The surface that this nanobody covers on the FAD assembly factor SdhE is a stretch of helix and its neighbouring loops, where a nonpolar patch lies beside a run of acidic side chains, with several arginines along one edge. Every structure here is computed, and every statement about binding comes from a prediction of the interface, not from a measurement.

Target sequence: MIVETSEARLKRMRMRSWRRGTKEMDLILGPWADEMLASLDEATLTLYDALLEENDQDLYLWVSGALPCPEVYAELLTTIAHFARSRHLNVRA

Starting nanobody: QLQLVESGGGLVQAGGSMRLSCAASRNAILGRMGWHRQAPGKQRELVAKIVSEFAIYADSVKGRFTISRDNTKNTVYLQMNSLKVEDTAVYYCAARERGGRPLYWGQGTQVTVSS

The predicted pose of the binder on its target:
């Protein structure tokens, strides 16, 4: 039985945030994870871990607002989208 | 390679219920498991998925279908209630290993809802 420590969990999630299949998604998730992961409560951390398993095409369409996202992610993705726009990333609808 | 084995399809009358099962061939950590369907002449569409511990449903099935998983058996289930003729399709199991890129697909199981 393998138990993931809190430190190992955050390291894995940071890595997964930066290692996406597109440059756009790297730049949307990576800096957000660097800034936010250590301060997230357990419920939000669990939700972000699930979000990391979504494909890049869906994530981009949701963050840009081109398609509605699953309700479970709505608040989190709004926060991520706001962070990306404040860094002047090109997140188009 | 990860292999997915579906079971549980068949013929059912409208208003009826059916349960689909999908088992993964090895003990892998799956980040995503779910079900898609394809009706004749239409594109394959998402029905329901579990991502980590969160269930996500297509609007057309909310309230009628329930997805669940048994992590001890690497198995995902789709309970389909209040079936409609429009639910007639080949239902495909799909899964992705945690952190992996390829989505693996089962062979599909026919669900036919008669009026």
């Amino acid at each position: 039985m393998i138990v993931e420590t809190s430190e190992a969990r955050l390291k894995r999630m940071r890595m997964r945030s930066w290692r996406r299949g597109t440059k756009e998604m790297d730049l949307i998730l990576g800096p957000w994870a660097d800034e936010m992961l250590a301060s997230l409560d357990e419920a939000t951390l669990t939700l972000y871990d699930a979000l990391l398993e979504e494909n890049d095409q869906d994530l981009y369409l949701w963050v840009s607002g081109a398609l509605p996202c699953p309700e479970v992610y709505a608040e989190l993705l709004t926060t991520i989208a706001h962070f990306a726009r404040s860094r002047h990333l090109n997140v188009r609808a | 390679q990860l292999q997915l084995v579906e079971s549980g399809g068949g013929l059912v009358q409208a208003g009826g219920s059916m349960r689909l099962s999908c088992a993964a061939s090895r003990n892998a950590i799956l980040g995503r498991m779910g079900w898609h369907r394809q009706a004749p002449g239409k594109q394959r569409e998402l029905v329901a998925k579990i991502v980590s511990e969160f269930a996500i449903y297509a609007d057309s099935v909310k309230g009628r279908f329930t997805i669940s998983r048994d992590n001890t058996k690497n198995t995902v289930y789709l309970q389909m209630n209040s079936l409609k003729v429009e639910d007639t399709a080949v239902y495909y199991c799909a899964a992705r290993e945690r952190g992996g890129r390829p989505l693996y697909w089962g062979q599909g199981t026919q669900v036919t809802v008669s009026s």

Residues are numbered sequentially along each chain, not by an antibody scheme. In the starting design, CDR2 supplies most of the interface. Binder F54 and I56 cover the nonpolar patch, binder V51 and S52 lie against target A50, and binder K49 pairs with target E54. From CDR3, R96 and G99 form hydrogen bonds with target E53. Each trial makes one or more swaps in the working design, meaning the highest-ranked variant so far, and is compared with it. Swaps always refer to binder residues.

Trial 1 combines I56->Y in CDR2 with R96->E and R98->A in CDR3, and predicted binding is weaker. Beforehand, I56 rests against target P70, V72 and Y73, R96 hydrogen-bonds to the backbone of target E53, and R98 sits near the like-charged target R12. The variant cannot be placed reliably, so its contacts are unknown. Putting a glutamate beside an acidic surface could be costly, but the swaps cannot be judged separately here. None is kept.

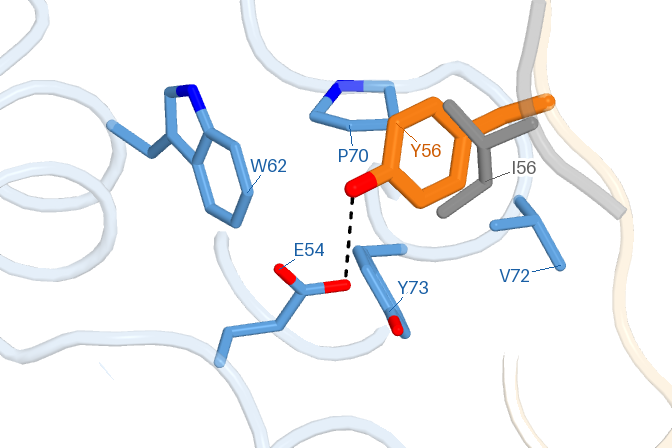
I56->Y beside target P70, V72 and Y73, with the old side chain in gray, the new one in orange and target residues in blue. Only one of the repeated predictions is pictured each time, with dashes for its possible hydrogen bonds; the text goes by what most predictions agree on, which may be fewer bonds.

Trial 2, F54->H in CDR2, ranks far lower. The phenylalanine nestles among target T46, L47, A50 and V72, whereas the histidine variant has no dependable modelled position. Histidine keeps a flat ring but is smaller and more polar, which probably suits this hydrocarbon-rich surface poorly. F54 stays.

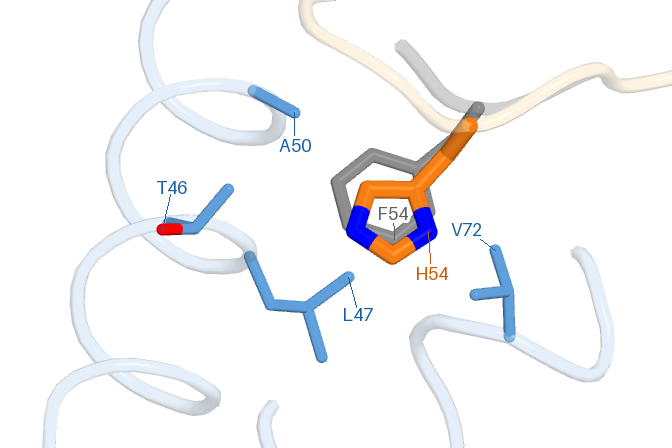
F54->H among target T46, L47, A50 and V72.

In trial 3, I56->F leaves predicted binding essentially unchanged. The ring lies against target P70, V72 and Y73, just as isoleucine does, suggesting that either nonpolar shape can cover this spot. Elsewhere, binder I29 meets target I2, and binder R98 gains a salt bridge to target E4 and contact with target R12. These additions bring no evident advantage, and the working design keeps I56.

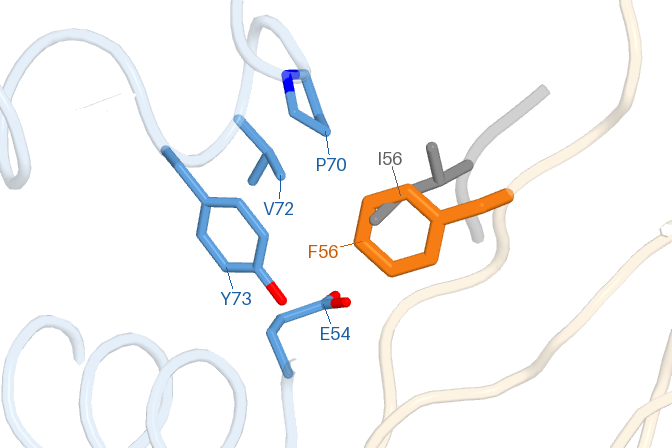
I56->F next to target P70, V72 and Y73.

Trial 4 makes the CDR2 swap S52->R, which is predicted to boost binding. Serine touches only target A50. Arginine stretches along target D49, A50 and E53 and forms a salt bridge with D49. Its reach and charge apparently outweigh both its closeness to the positive target R12 and the loss of the hydrogen bond from binder R96 to the backbone of target E53. R52 enters the working design.

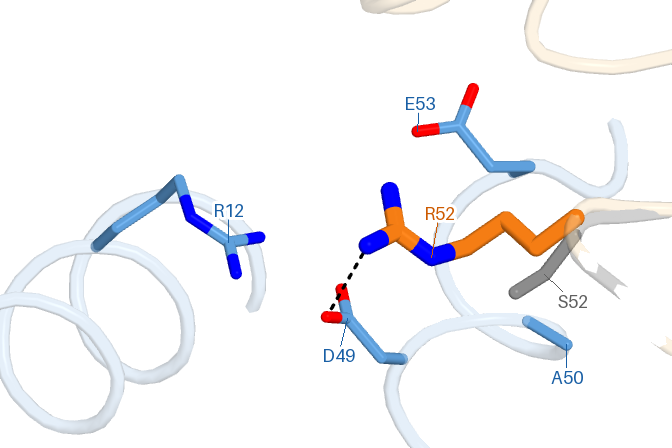
S52->R with target R12, D49, A50 and E53.

Trial 5 takes I56->Y on its own, and predicted binding is much weaker. Isoleucine's contacts with target P70, V72 and Y73 give way to a complex too uncertain to interpret. Since phenylalanine is tolerated here in trial 3, albeit before R52 is added, the likely difficulty is tyrosine's hydroxyl, which needs extra room and a hydrogen-bonding partner. The swap is dropped.

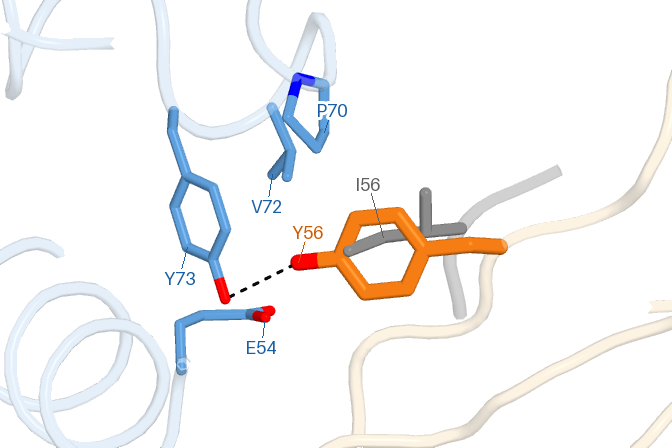
I56->Y near target E54, P70, V72 and Y73.

With A55->I in CDR2, trial 6 ranks about level with the working design. Neither side chain makes lasting contact with the target, although both neighbours in the loop do. Binder V51 and G99 lose their contacts with target E53, at no apparent cost. The working design retains A55.

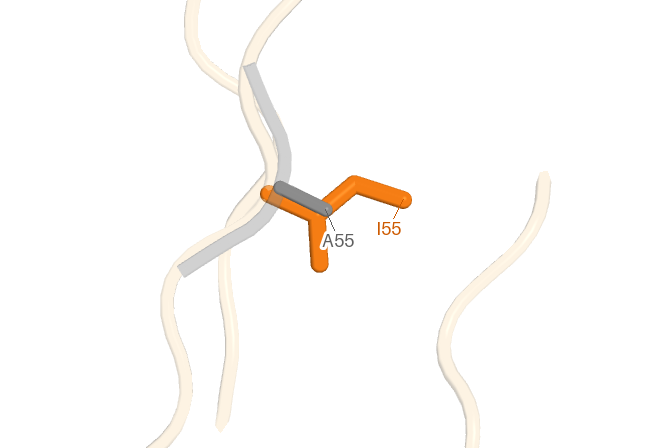
A55->I, with no target residue close enough to be drawn.

Trial 7, F54->W, is predicted to diminish binding sharply. Phenylalanine fits against target T46, L47, A50 and V72, but with tryptophan the prediction finds no convincing arrangement of the two proteins. Both residues are aromatic, so the larger ring system or its polar NH may be harder to accommodate. The swap is not carried forward.

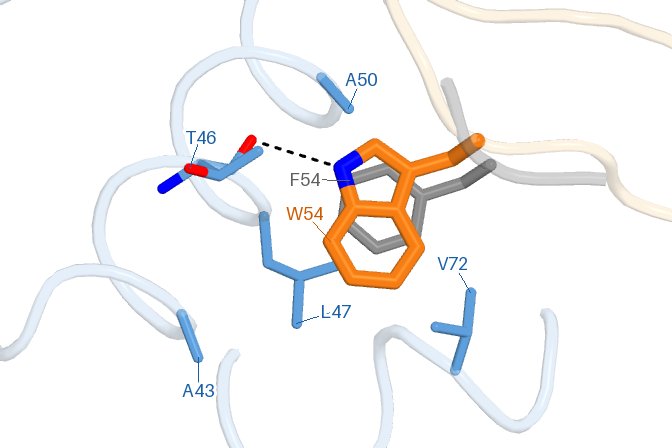
F54->W beside target A43, T46, L47, A50 and V72.

Trial 8 introduces K49->W in CDR2, and the variant ranks far lower. Lysine forms a salt bridge with target E54. Where the tryptophan would sit is uncertain, but a bulky neutral ring cannot supply that charge pairing, which is a plausible reason for the drop. K49 remains.

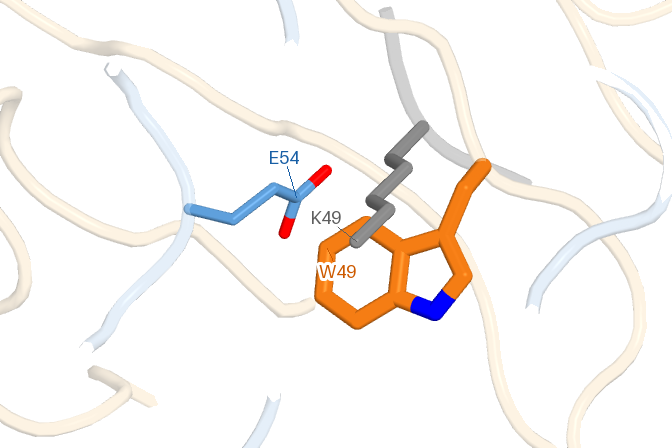
K49->W and target E54.

For F54->N in trial 9, predicted binding is much weaker. The ring that covers target T46, L47, A50 and V72 is replaced by a short polar amide, and no trustworthy complex emerges. Together with the histidine result, this suggests that the position needs a substantial nonpolar surface. The working design is unchanged.

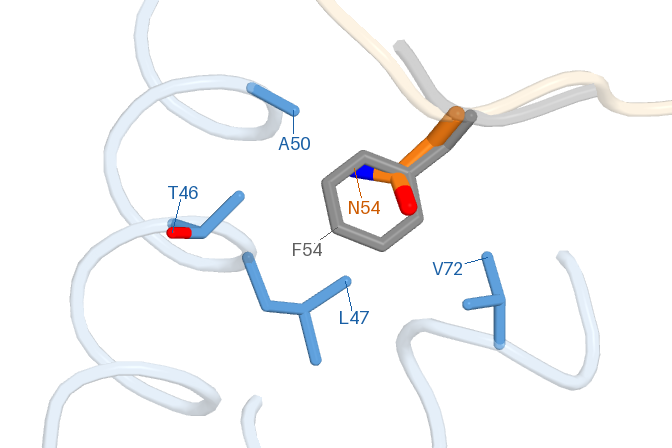
F54->N with target T46, L47, A50 and V72.

Trial 10 joins R52->S, F54->I and R96->G, and ranks far lower. The swaps remove the salt bridge to target D49, exchange the ring on the nonpolar patch for a smaller branched side chain, and delete an arginine that only grazes target E53 and N55. The new contacts cannot be read with confidence. Undoing trial 4 probably accounts for some of the loss, but each swap's share is unknown, and all are discarded.

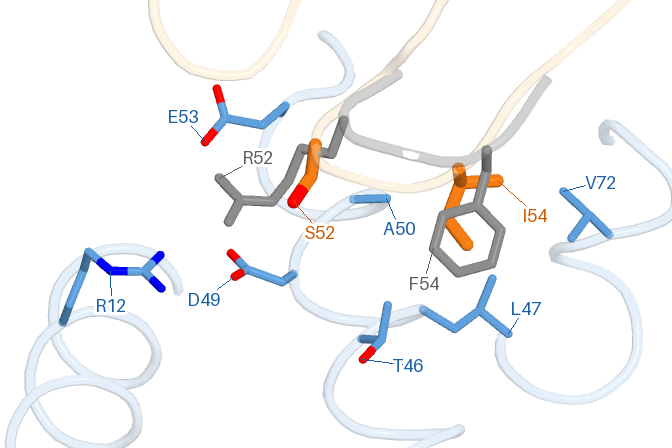
F54->I and R52->S with target R12, T46, L47, D49, A50, E53 and V72.

In trial 11, the CDR2 swap V51->M is predicted to diminish binding greatly. In the working design, valine sits against target A50 and E53, while the methionine variant has no well-defined placement. Both side chains are nonpolar, so shape is the likelier issue: a longer chain may not fit where the loop runs close to the helix. V51 is retained.

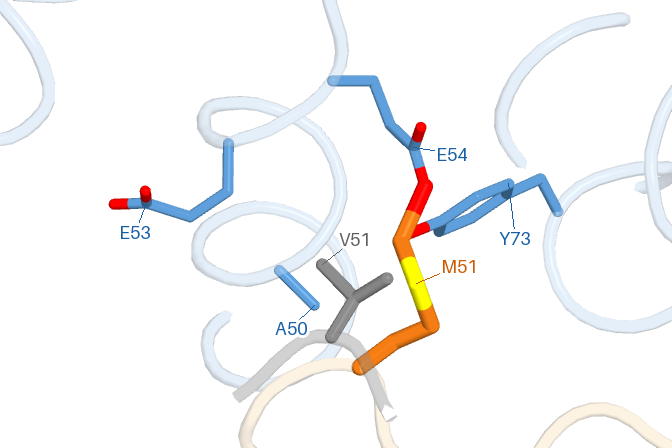
V51->M near target A50, E53, E54 and Y73.

Trial 12 makes R52->Y, and predicted binding is weaker. Tyrosine still lies along target D49, A50 and E53, and it avoids placing a positive charge near target R12, but the salt bridge to D49 is gone. Because the same residues are covered, the comparison suggests that arginine contributes through its charge and not merely its size. R52 stays.

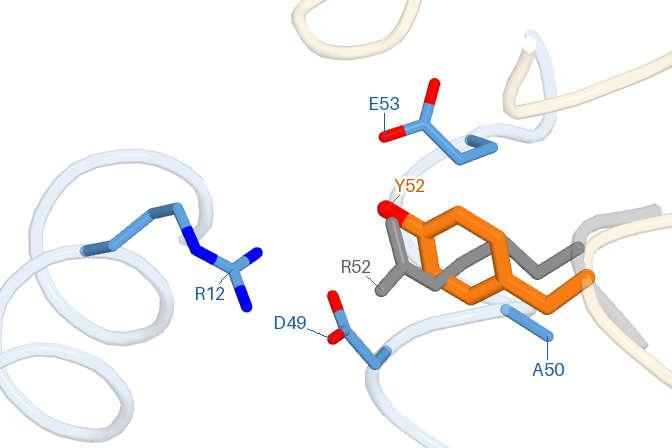
R52->Y alongside target R12, D49, A50 and E53.

Trial 13, K49->H, ranks far below the working design. The lysine that pairs with target E54 is again removed, and the resulting complex is poorly determined. Histidine is shorter and mostly uncharged at neutral pH. Read alongside the tryptophan result, this points to a need for a positive charge that can reach the glutamate. The swap is set aside.

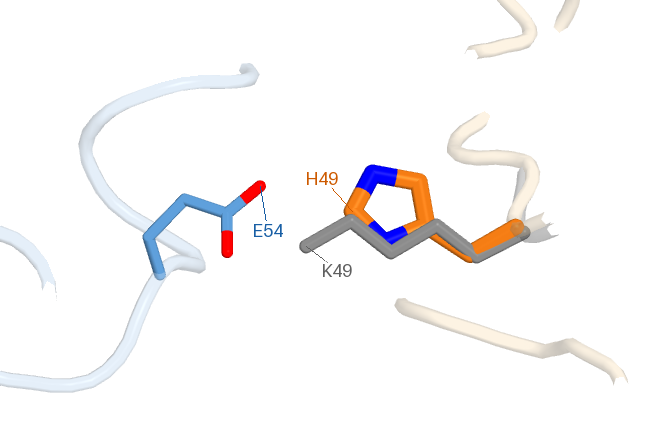
K49->H near target E54, with the variant laid onto the earlier design's pose.

In trial 14, L103->D in CDR3 makes predicted binding much stronger. Neither leucine nor aspartate is in steady contact with the target, so direct contacts do not explain the result. The gain seen elsewhere is a hydrogen bond from binder R32, in CDR1, to the backbone of target E53. The aspartate may influence how the arginine-rich CDR3 and its surroundings settle, though this is conjecture. D103 joins R52 in the working design.

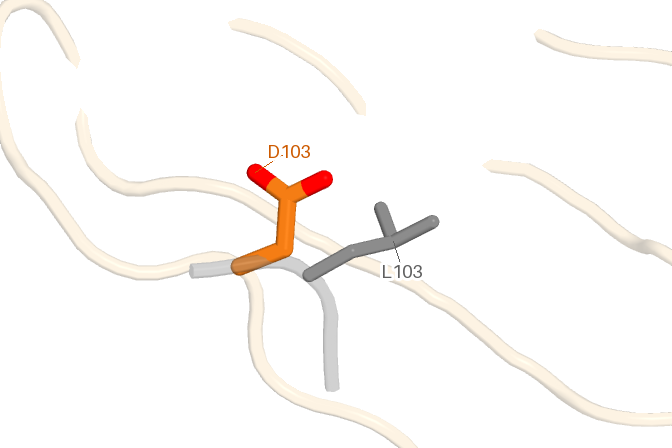
L103->D, with no target residue near enough to appear.

Trial 15 combines L30->F in CDR1, A55->I in CDR2 and R96->K in CDR3, and it ranks higher. Positions 30 and 55 have no persistent target contact before or after. In the working design, R96 by now has both a salt bridge to target E53 and a hydrogen bond to its backbone. Lysine keeps the bridge and rests against that glutamate without the backbone bond, while binder R52 comes near the like-charged target R16. The contacts offer no clear cause, and no single swap can be credited. All three are carried forward.

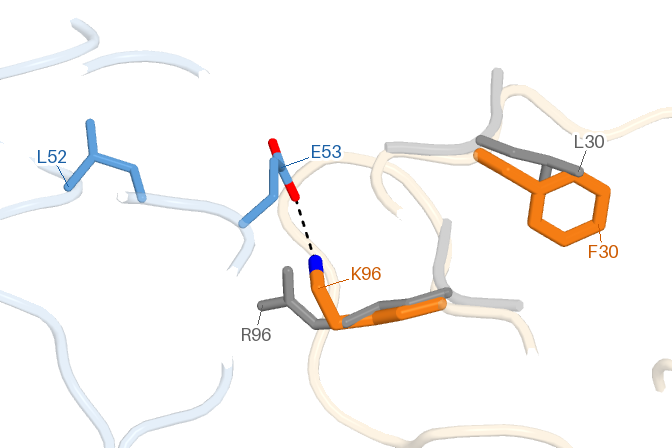
R96->K and L30->F with target L52 and E53.

Trial 16, F54->M, is predicted to diminish binding. Methionine keeps contact with target L47 and V72 and reaches Y73, but gives up T46 and A50. Binder R52 also moves away from target R16. A flexible nonpolar chain can evidently occupy the patch in the model, yet it seems to cover the helix less well than the flat ring. The working design keeps F54.

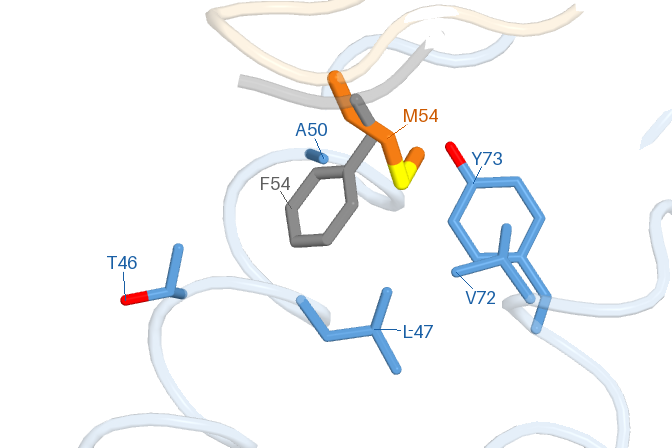
F54->M among target T46, L47, A50, V72 and Y73.

Trial 17 makes R32->K, F54->G and I56->N together, and predicted binding is far weaker. Before the swaps, R32 bonds to the backbone of target E53, while F54 and I56 span the patch from target T46 and L47 across to P70 and Y73. Afterwards, the nanobody's position is unresolved. Stripping away both nonpolar side chains is a likely cause, although a cost from R32->K cannot be excluded. None is adopted.

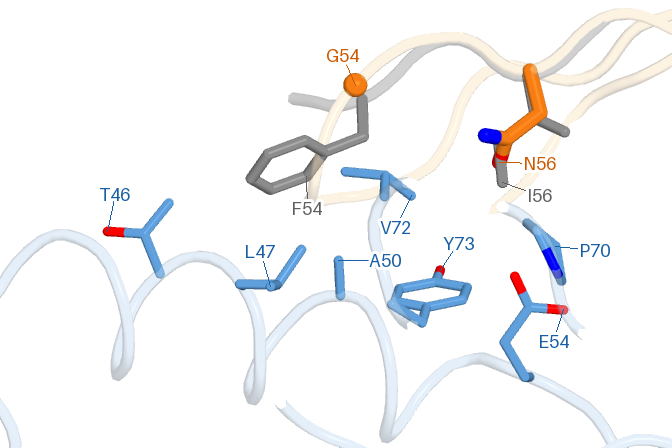
F54->G and I56->N by target T46, L47, A50, P70, V72 and Y73, with the variant laid onto the earlier design's pose.

In trial 18, E53->Y in the binder's CDR2 ranks much lower. This glutamate only brushes target T46, and the tyrosine variant yields no reliable geometry, so the contacts do not account for so large a drop. The ring might crowd the helix, or the acid might help the loop hold its shape. Binder E53 remains.

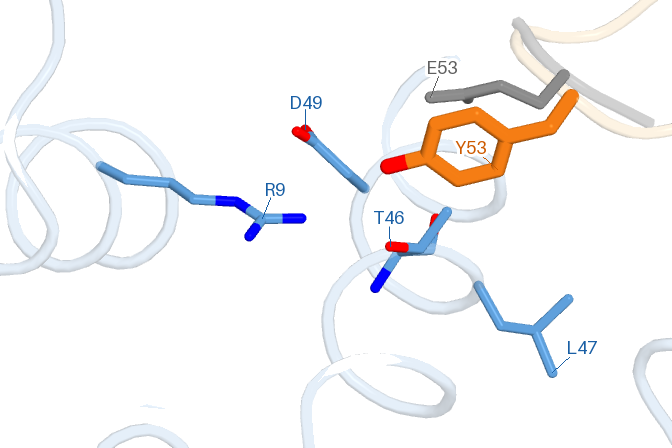
Binder E53->Y near target R9, T46, L47 and D49, with the variant laid onto the earlier design's pose.

Trial 19 applies F54->W to the current working design, and predicted binding is weaker. Tryptophan covers target T46, L47, A50 and V72, as phenylalanine does, and adds a hydrogen bond to the backbone of T46. Binder R52 gains a salt bridge to target E53, while binder V51 loses contact with target E54. The penalty is milder than in trial 7, but the added bonds do not make up for what may be a poorer fit. F54 is kept.

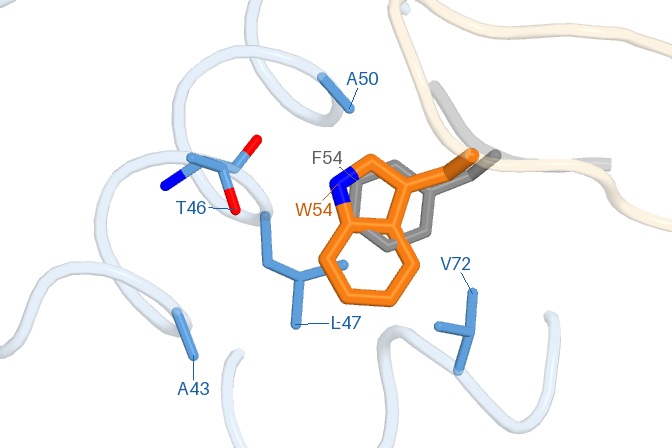
F54->W with target A43, T46, L47, A50 and V72.

The best design overall is the one from trial 15, which carries L30->F, S52->R, A55->I, R96->K and L103->D. It ranks far higher than the start, and its interface is predicted with confidence.

Final nanobody: QLQLVESGGGLVQAGGSMRLSCAASRNAIFGRMGWHRQAPGKQRELVAKIVREFIIYADSVKGRFTISRDNTKNTVYLQMNSLKVEDTAVYYCAAKERGGRPDYWGQGTQVTVSS

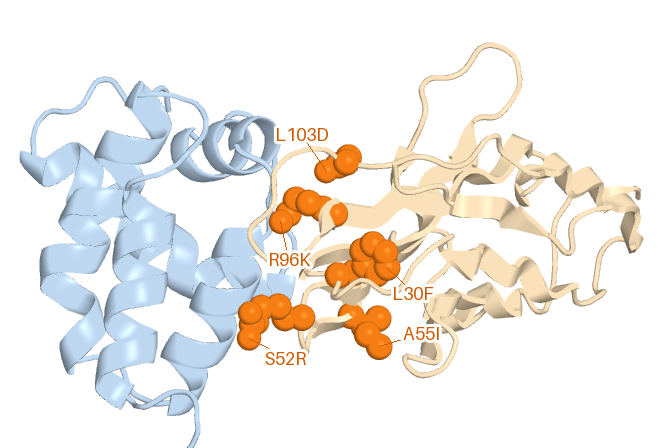
The whole final complex, with the target in pale blue, the binder in pale orange and the side chains that differ from the start as orange spheres.

On this face of SdhE, the predictions favor a binder that covers the nonpolar patch with closely fitting side chains from CDR2. Phenylalanine at binder position 54, against target T46, L47, A50 and V72, ranks above every replacement tried. Position 56 takes isoleucine or phenylalanine over target P70, V72 and Y73, and position 51 does better with compact valine than with methionine.

Beside the patch, they favor long, positively charged side chains facing the acidic run: binder K49 to target E54, binder R52 to target D49, and binder K96 to target E53. Hydrogen bonds from binder R32 and G99 to target E53, and from binder R101 to the backbone of target R20, complete the modelled interface. Away from direct contact, aspartate is strongly preferred to leucine at binder position 103. The swaps to avoid, as far as predicted binding goes, are those that remove the charge at binder position 49 or 52, put a polar or oversized side chain at 54, lengthen the side chain at 51, or place tyrosine at 53 or 56.